# Shaping a Minibinder for an XRE Family Regulator

The target is an XRE family transcriptional regulator from an Alphaproteobacteria bacterium, possibly a single domain of it. Its binding site is mostly helical, mixing hydrophobic and polar side chains.

Target sequence: MTHHAALWAAVNRIAEINNISCSCLARKCKLDASTFNRSKHFSTCGQPRWITTETLAKVLIATHTSPIEFARILQDFLDKE

Starting 75-residue binder: SPPMTPEEAREEMREFLRDARELERGKSGSRRLRERVLARLERIFRFYSRNGLDFSEALFQAFLGAARVARRASQ

Folding the sequences together gives this model.
């Protein structure tokens, strides 16, 4: 799994842990509801689009997830390879 | 505390990666060293997010290093 893919997978996992949809998570972060949609993982040209650090910070705050806890989720996705 | 400058953030990242590597090699690390390393990750991430910096490979590696350090602290 690429690092780009692992970041988005970890965000999706946080939504799953909190038993909410990605659009609900986006609204909790006061973001556009489509922010975490799979179509936003790549640009219109097909280039990887990384989650911004500002957006990630909003996700962690809204779900009461620490940066360290997020790092463990990332590690789990990469270690399963 | 005053906000970090970009140069200070790069130095914090270098120190973090050095200390995390020492802990991973099994060098006897104090509880204080592990806590310092984990606190540095949070400061670095806060700097990136407050300044709208892009996610970088260095930041990604810092998250992975912190996860390894935190796992050892729980043992």
């Amino acid at each position: 799994m690429t690092h780009h893919a692992a970041l988005w997978a970890a965000v999706n996992r946080i939504a799953e842990i909190n038993n909410i949809s990605c659009s609900c998570l986006a609204r909790k972060c006061k973001l556009d509801a489509s922010t975490f949609n799979r179509s936003k993982h790549f640009s219109t040209c097909g280039q990887p689009r990384w989650i911004t650090t500002e957006t990630l910070a909003k996700v962690l705050i809204a779900t009461h997830t620490s940066p360290i806890e997020f790092a463990r989720i990332l590690q789990d996705f990469l270690d399963k390879e | 505390s005053p906000p970090m400058t970009p140069e200070e953030a790069r130095e914090e990242m270098r120190e973090f990666l050095r200390d995390a590597r020492e802990l991973e090699r099994g060098k006897s690390g104090s509880r204080r060293l592990r806590e310092r390393v984990l606190a540095r990750l949070e400061r670095i991430f806060r700097f990136y997010s407050r300044n709208g910096l892009d996610f970088s490979e260095a930041l990604f590696q810092a998250f992975l290093g912190a996860a390894r350090v935190a796992r050892r602290a729980s043992q």

The binder meets this site with helix 2, helix 3 and the loop between them. Each round mutates the current lead, meaning the best binder so far. All structures and outcomes here are computed rather than measured, so read every effect on binding as a prediction.

## The hydrophobic center and the connecting loop

Round 1. May I ask whether p.Phe60Leu + p.Leu64Val is bad news for binding?

Prediction: Yes, very bad news. In the starting design, binder Phe60 rests against target His3, Leu7, Leu74 and Leu78, and binder Leu64 against target Leu74, Gln75 and Leu78. The variant cannot be placed reliably. Both replacements are hydrophobic but smaller, so they may underfill this patch.

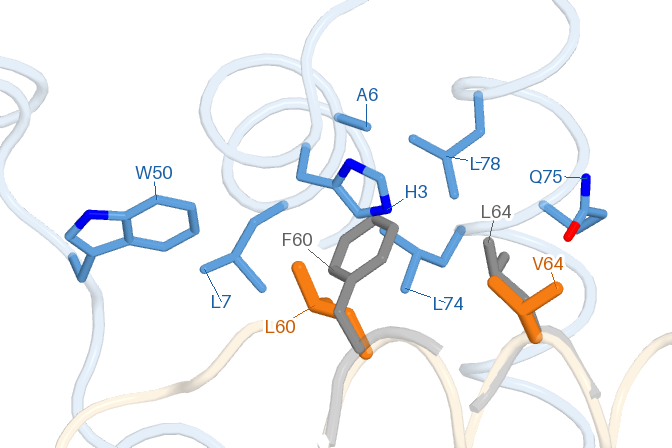
Close-up of p.Phe60Leu + p.Leu64Val near target His3, Leu7, Leu74 and Leu78, with old side chains gray, new ones orange and target residues blue. Dashes in these pictures mark polar contacts in a single prediction; some don't hold up in repeat predictions, and the text doesn't count them.

Round 2. Is the effect of p.Gly52Ile on affinity positive, negative or null?

Prediction: Strongly negative. Binder Gly52 only grazes target Thr53, yet replacing it leaves no dependable binding mode. The loop may need a backbone shape that glycine adopts easily and branched isoleucine resists.

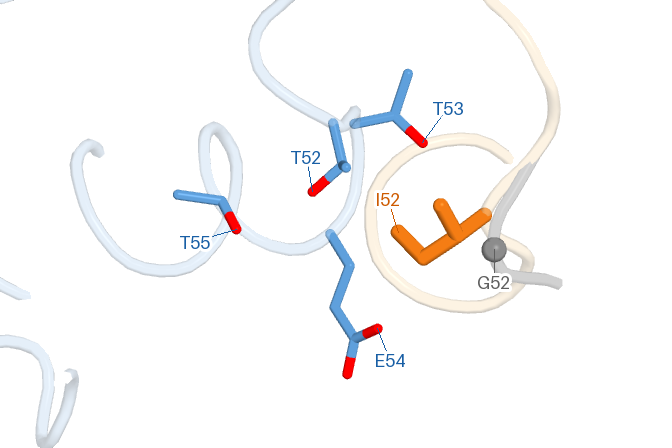
Close-up of p.Gly52Ile, overlaid on the earlier pose, near target Thr52 through Thr55.

Round 3. Should p.Phe60Trp + p.Leu64Phe be considered a downgrade from the current lead?

Prediction: Yes, a severe downgrade. The original pair shares target Leu74 and Leu78, while the enlarged pair yields no convincing complex. Together with round 1, this suggests that fit matters here as well as hydrophobicity, though neither round separates the two positions.

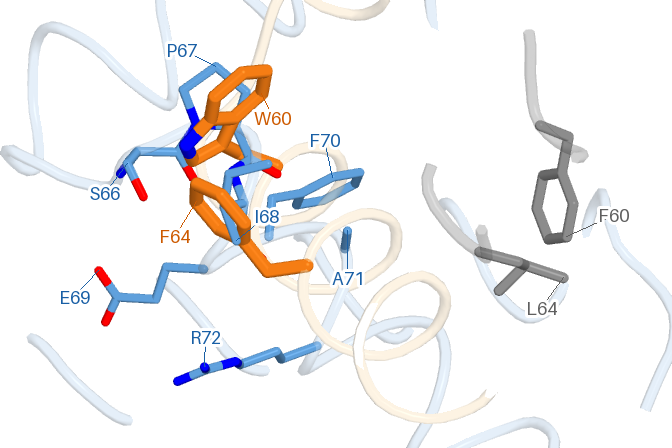
Close-up of p.Phe60Trp + p.Leu64Phe, overlaid on the earlier pose, with target Ser66 through Arg72.

Round 4. Is p.Phe45Met + p.Arg71Leu something I'd regret ordering?

Prediction: Probably; modelled binding gets much worse. Binder Phe45 covers target Thr53, Leu56, Ala57 and Leu60, whereas binder Arg71 just brushes target Gln75. The variant's placement is uncertain. Flexible methionine may be a poor substitute for a broad ring, but losing the arginine could also contribute.

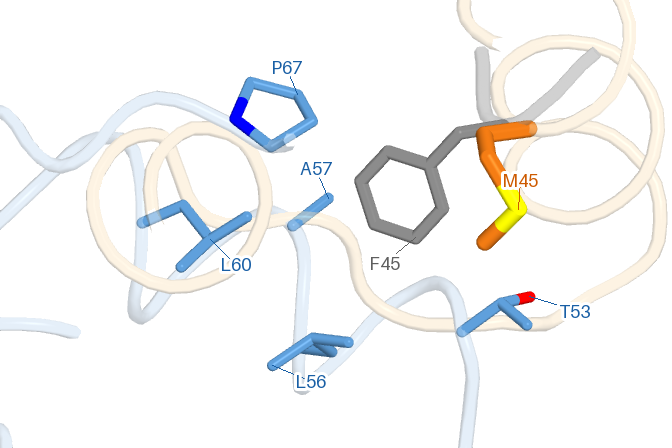
Close-up of p.Phe45Met, overlaid on the earlier pose, near target Thr53, Leu56, Ala57 and Leu60.

## Helix 3 and its surroundings

Round 5. If we introduce p.Ser56Asn + p.Ala70Ser, should the binder improve?

Prediction: Yes, improvement is expected, and both mutations enter the current lead. Binder Ala70 hardly reaches target Ile68 and Arg72, but serine nestles against Ile68 and hydrogen-bonds to Arg72. Binder Arg71 now leans on target Gln75 and forms a salt bridge with target Asp76. Binder position 56 goes from no steady contact to skimming target Trp50. The new polar contacts plausibly explain the gain, although neither mutation is tested alone.

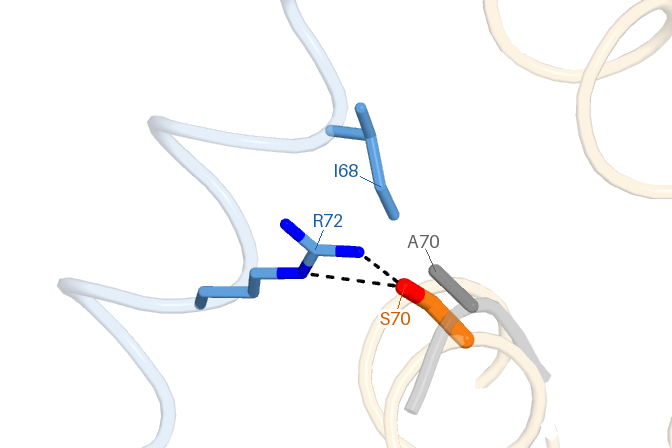
Close-up of p.Ala70Ser with target Ile68 and Arg72.

Round 6. Is p.Phe60Ser + p.Ser70Asp bad news for binding, if you don't mind my asking?

Prediction: Yes, seriously bad news. In the current lead, binder Phe60 touches target His3, Trp50, Leu74 and Leu78, and binder Ser70 hydrogen-bonds to target Arg72. No trustworthy arrangement emerges for the variant. Aspartate could in principle pair with arginine, so the missing ring is the likelier culprit.

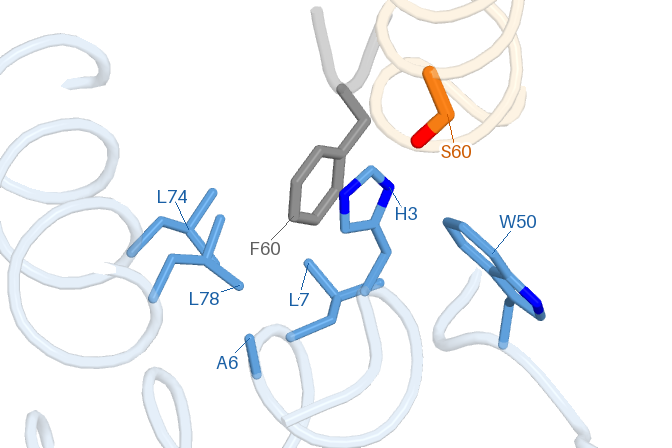
Close-up of p.Phe60Ser, overlaid on the earlier pose, near target His3, Trp50, Leu74 and Leu78.

Round 7. Does p.Leu53Glu + p.Ser70Ala have a positive, negative or null effect on affinity?

Prediction: Negative. Restoring binder Ala70 removes the hydrogen bond to target Arg72 and loosens contact with target Ile68. Binder position 53 still hydrogen-bonds to target Thr53, and binder Phe55 gains a backbone bond to target Ile51. However, binder Phe60 and Phe63 lose their packing against target Trp50 and Leu74, respectively. The decline fits a useful role for the serine hydroxyl, but the new loop charge may share the blame.

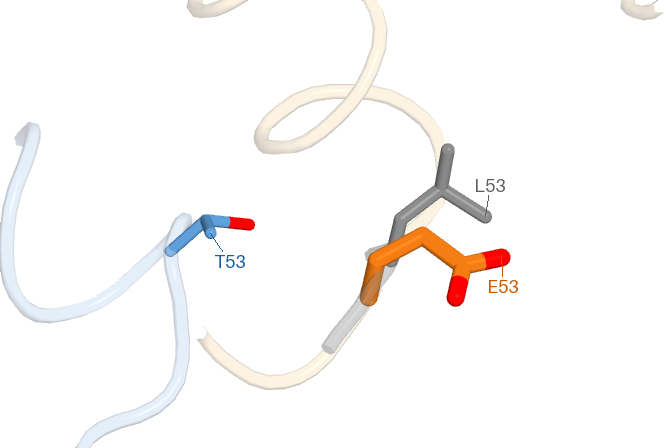
Close-up of p.Leu53Glu with target Thr53.

Round 8. Would p.Leu33Thr + p.Ser74Glu count as a downgrade from the current lead?

Prediction: No, an upgrade, and both mutations are kept. Binder Ser74 has no steady partner, whereas the longer, negatively charged glutamate forms a salt bridge with target Arg72. Binder Arg71 also settles against that arginine and binder Phe45 against target Pro67, while binder Ser70 eases off target Ile68. Binder position 33 makes no lasting contact either way, so the salt bridge is the more evident, though unproven, explanation.

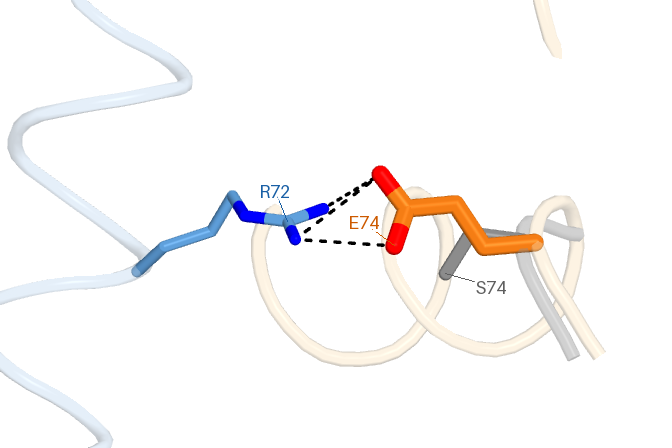
Close-up of p.Ser74Glu with target Arg72.

Round 9. Would I regret ordering p.Ser28Ala + p.Ala67Gly, binding-wise?

Prediction: Probably; computed binding is far worse. Binder Ala67 tucks against target Ala71, Arg72 and Gln75, and glycine holds none of these contacts. The binder shifts, its Leu64 leaves target Leu74, and its Glu74 loses the salt bridge. Binder position 28 stays off the interface, which points suspicion at the missing methyl group.

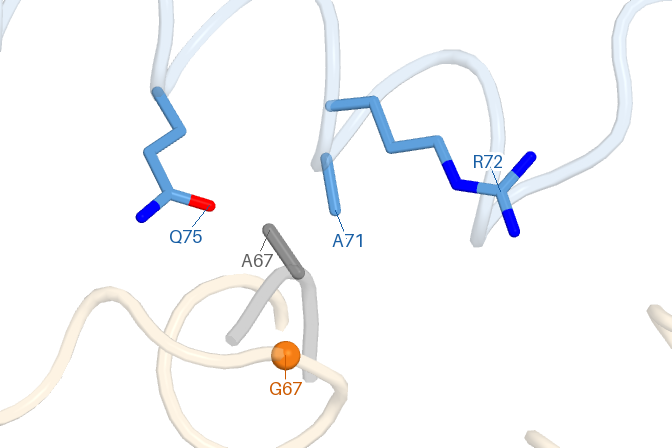
Close-up of p.Ala67Gly with target Ala71, Arg72 and Gln75.

Round 10. Should we expect improvement if we introduce p.Phe60Gln?

Prediction: No, expect a steep decline. Without the binder's ring against target His3, Trp50, Leu74 and Leu78, the complex is no longer well defined. This single mutation isolates position 60, where a polar amide probably suits the largely nonpolar surroundings poorly.

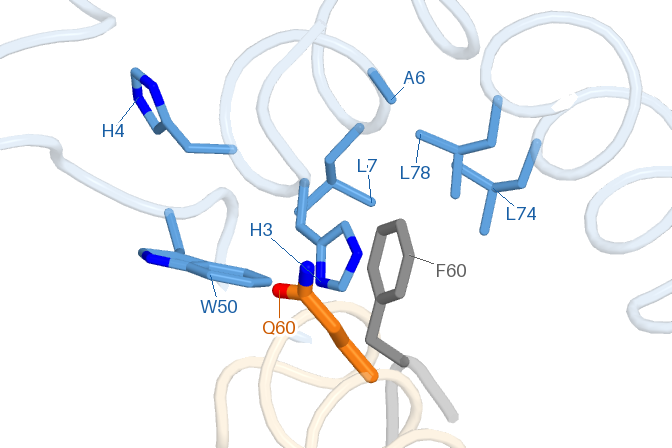
Close-up of p.Phe60Gln, overlaid on the earlier pose, near target His3, Trp50, Leu74 and Leu78.

## Helix 2 and the interface edges

Round 11. Might I ask whether p.Glu42Pro is bad news for binding?

Prediction: No, it's good news, and proline joins the current lead. Both versions of binder position 42 lie against target Pro67. Binder Leu41 gains contact with that residue as binder Phe45 loses it. Proline often disrupts helices, but here its uncharged ring may suit the nonpolar neighbor or adjust how helix 2 sits.

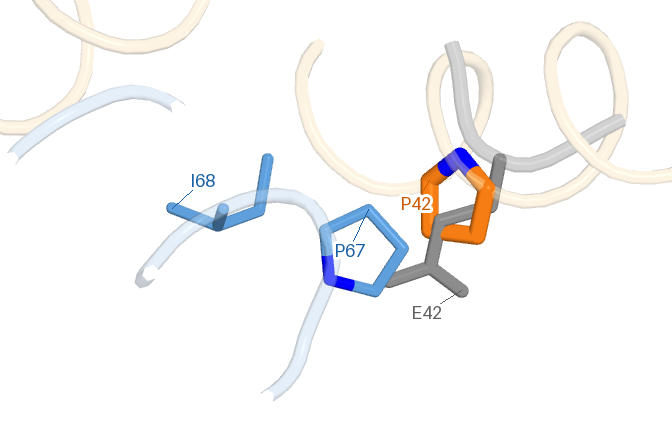
Close-up of p.Glu42Pro with target Pro67 and Ile68.

Round 12. Is the effect of p.Glu74Gln on affinity positive, negative or null?

Prediction: Sharply negative. Binder Glu74 pairs with target Arg72, and the glutamine variant finds no reliable docking position. Glutamine is similar in size but neutral, so the charge appears to be what matters.

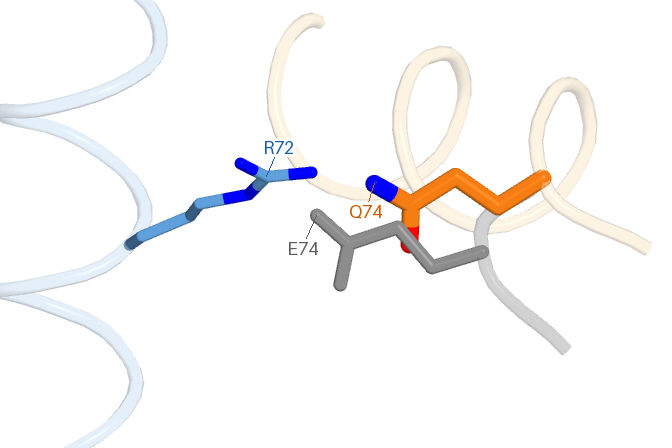
Close-up of p.Glu74Gln with target Arg72.

Round 13. Should we regard p.Arg46Glu + p.Ser49Ala as a downgrade?

Prediction: Yes, a downgrade. Binder position 46 has no steady target contact with either charge, and binder Ala49 meets target Thr53 as serine does. Farther away, binder Phe60 loses its contact with target Trp50. The contacts at the mutated positions do not explain the decline.

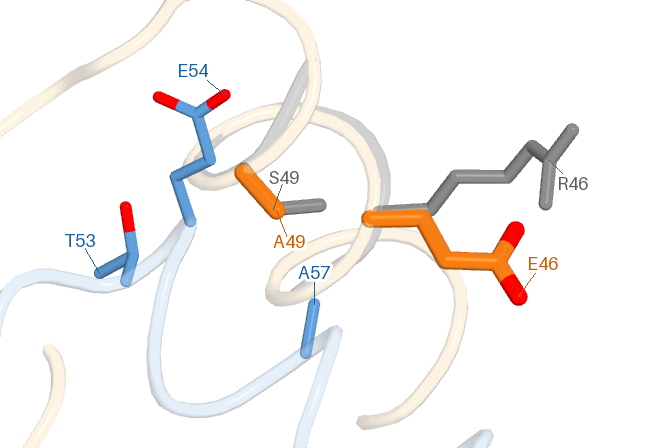
Close-up of p.Arg46Glu + p.Ser49Ala with target Thr53, Glu54 and Ala57.

Round 14. Is p.Ser49Ala + p.Asn56Pro an order I'd regret?

Prediction: Probably; binding is expected to get worse. Binder Ala49 keeps the contact with target Thr53, and binder Pro56 grazes that threonine where asparagine has no steady partner. A backbone hydrogen bond to target Thr53 is lost at binder Tyr48 and gained at binder Asp54. This rearrangement may be unfavorable, and either mutation could cause it.

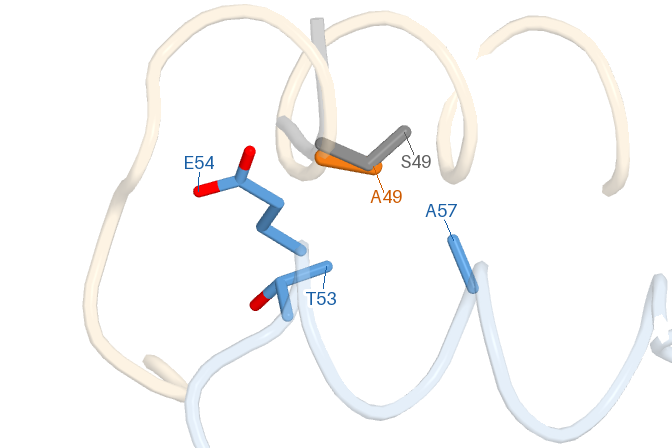
Close-up of p.Ser49Ala with target Thr53, Glu54 and Ala57.

## The supporting scaffold and the central contacts

Round 15. If we introduce p.Asp19Glu, should we expect a better binder?

Prediction: No, expect a large decline. Neither residue at this helix 1 position steadily touches the target. Binder Arg71 nevertheless gives up its contacts with target Arg72, including a backbone hydrogen bond, and forms a salt bridge with target Asp79. That swap also separates two positive charges, so the contacts leave such a large drop unexplained.

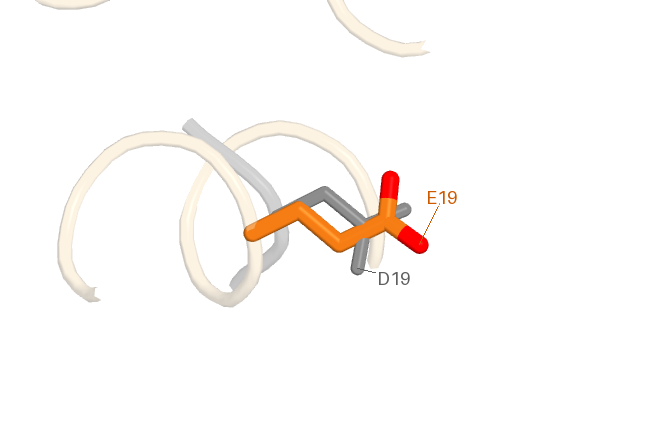
Close-up of p.Asp19Glu, with no target residue near enough to draw.

Round 16. Could you tell me whether p.Met4Leu + p.Ala67Gly is bad news for binding?

Prediction: Yes, very bad news. Binder Met4 lies outside the interface, while binder Ala67 sits against target Ala71, Arg72 and Gln75. The variant cannot be positioned with confidence. The glycine shared with round 9 is the probable cause.

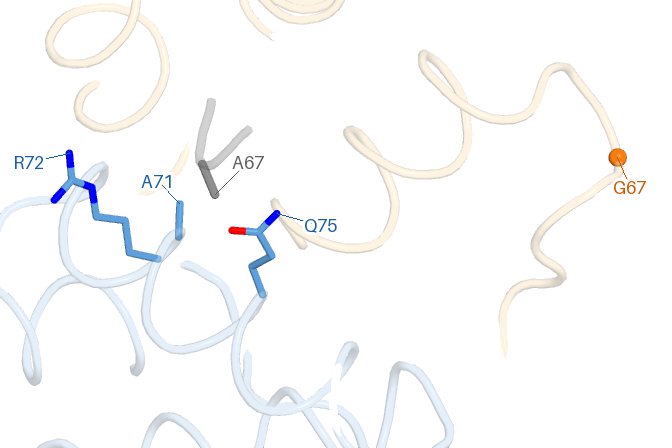
Close-up of p.Ala67Gly, overlaid on the earlier pose, near target Ala71, Arg72 and Gln75.

Round 17. Is p.Ser49Ala + p.Phe60Ala positive, negative or null for affinity?

Prediction: Heavily negative. The mutations trim the binder's serine beside target Thr53 and its ring beside target His3, Trp50, Leu74 and Leu78, leaving no credible complex. Given round 10, losing the ring probably dominates.

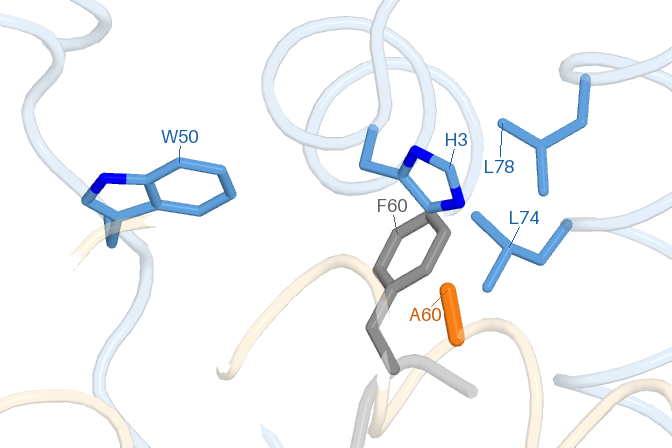
Close-up of p.Phe60Ala with target His3, Trp50, Leu74 and Leu78.

Round 18. Is p.Ala67Gly by itself a downgrade from the current lead?

Prediction: Yes, a major downgrade. Removing just the methyl group facing target Ala71, Arg72 and Gln75 makes the binding mode uncertain, so this mutation could account for rounds 9 and 16. Glycine probably both leaves a gap and loosens helix 3.

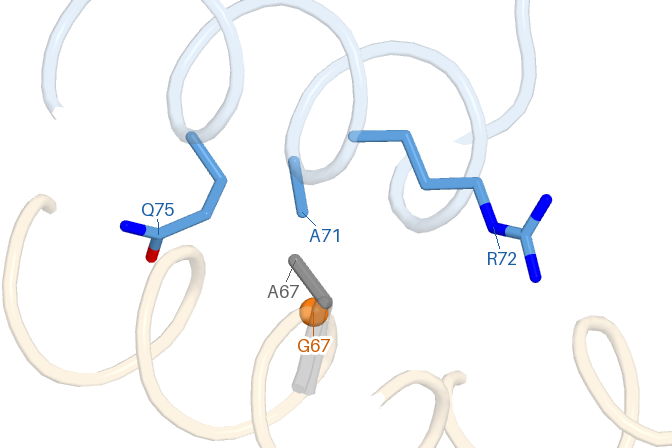
Close-up of p.Ala67Gly beside target Ala71, Arg72 and Gln75.

## The whole interface

The best design is the lead from round 11, predicted to be far better than the start. It carries p.Leu33Thr + p.Glu42Pro + p.Ser56Asn + p.Ala70Ser + p.Ser74Glu.

Final sequence: SPPMTPEEAREEMREFLRDARELERGKSGSRRTRERVLARLPRIFRFYSRNGLDFNEALFQAFLGAARVSRRAEQ

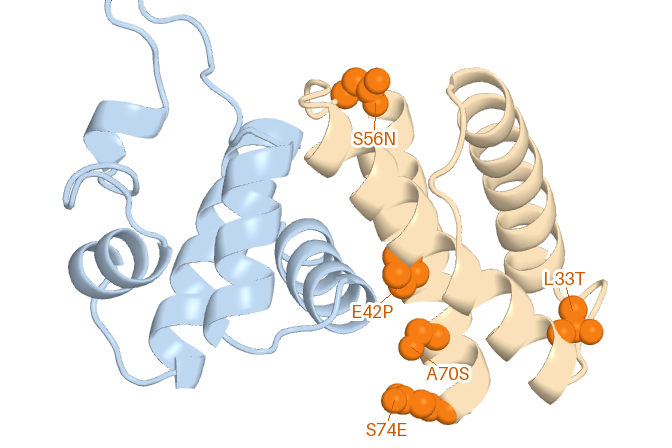
The final complex, with the target pale blue, the binder pale orange and side chains that differ from the start as orange spheres.

The predictions favor a closely fitted hydrophobic center. Binder Phe60 and Leu64 cover the patch around target Leu74 and Leu78, binder Phe45 and Phe55 meet target Thr53 and Leu56, and binder Phe63 and the small Ala67 rest on target Ala71. Single mutations support Phe60 and Ala67, while the others are inferred from paired mutations or contacts alone.

At the edges, the predictions favor binder Pro42 against target Pro67, and a loop that keeps Gly52 near target Thr53. Around target Arg72 they favor a negative charge at binder position 74 and probably a small hydroxyl side chain at 70, with binder Arg71 reaching target Asp76.

They disfavor small or polar replacements for binder Phe60, resizing positions 60 and 64 together, glycine at 67, isoleucine at 52 and neutralizing Glu74. Binder Ala49 appears only in poorer variants, though never alone, and the result at binder Asp19 warns that even a conservative mutation away from the interface can carry a large predicted cost.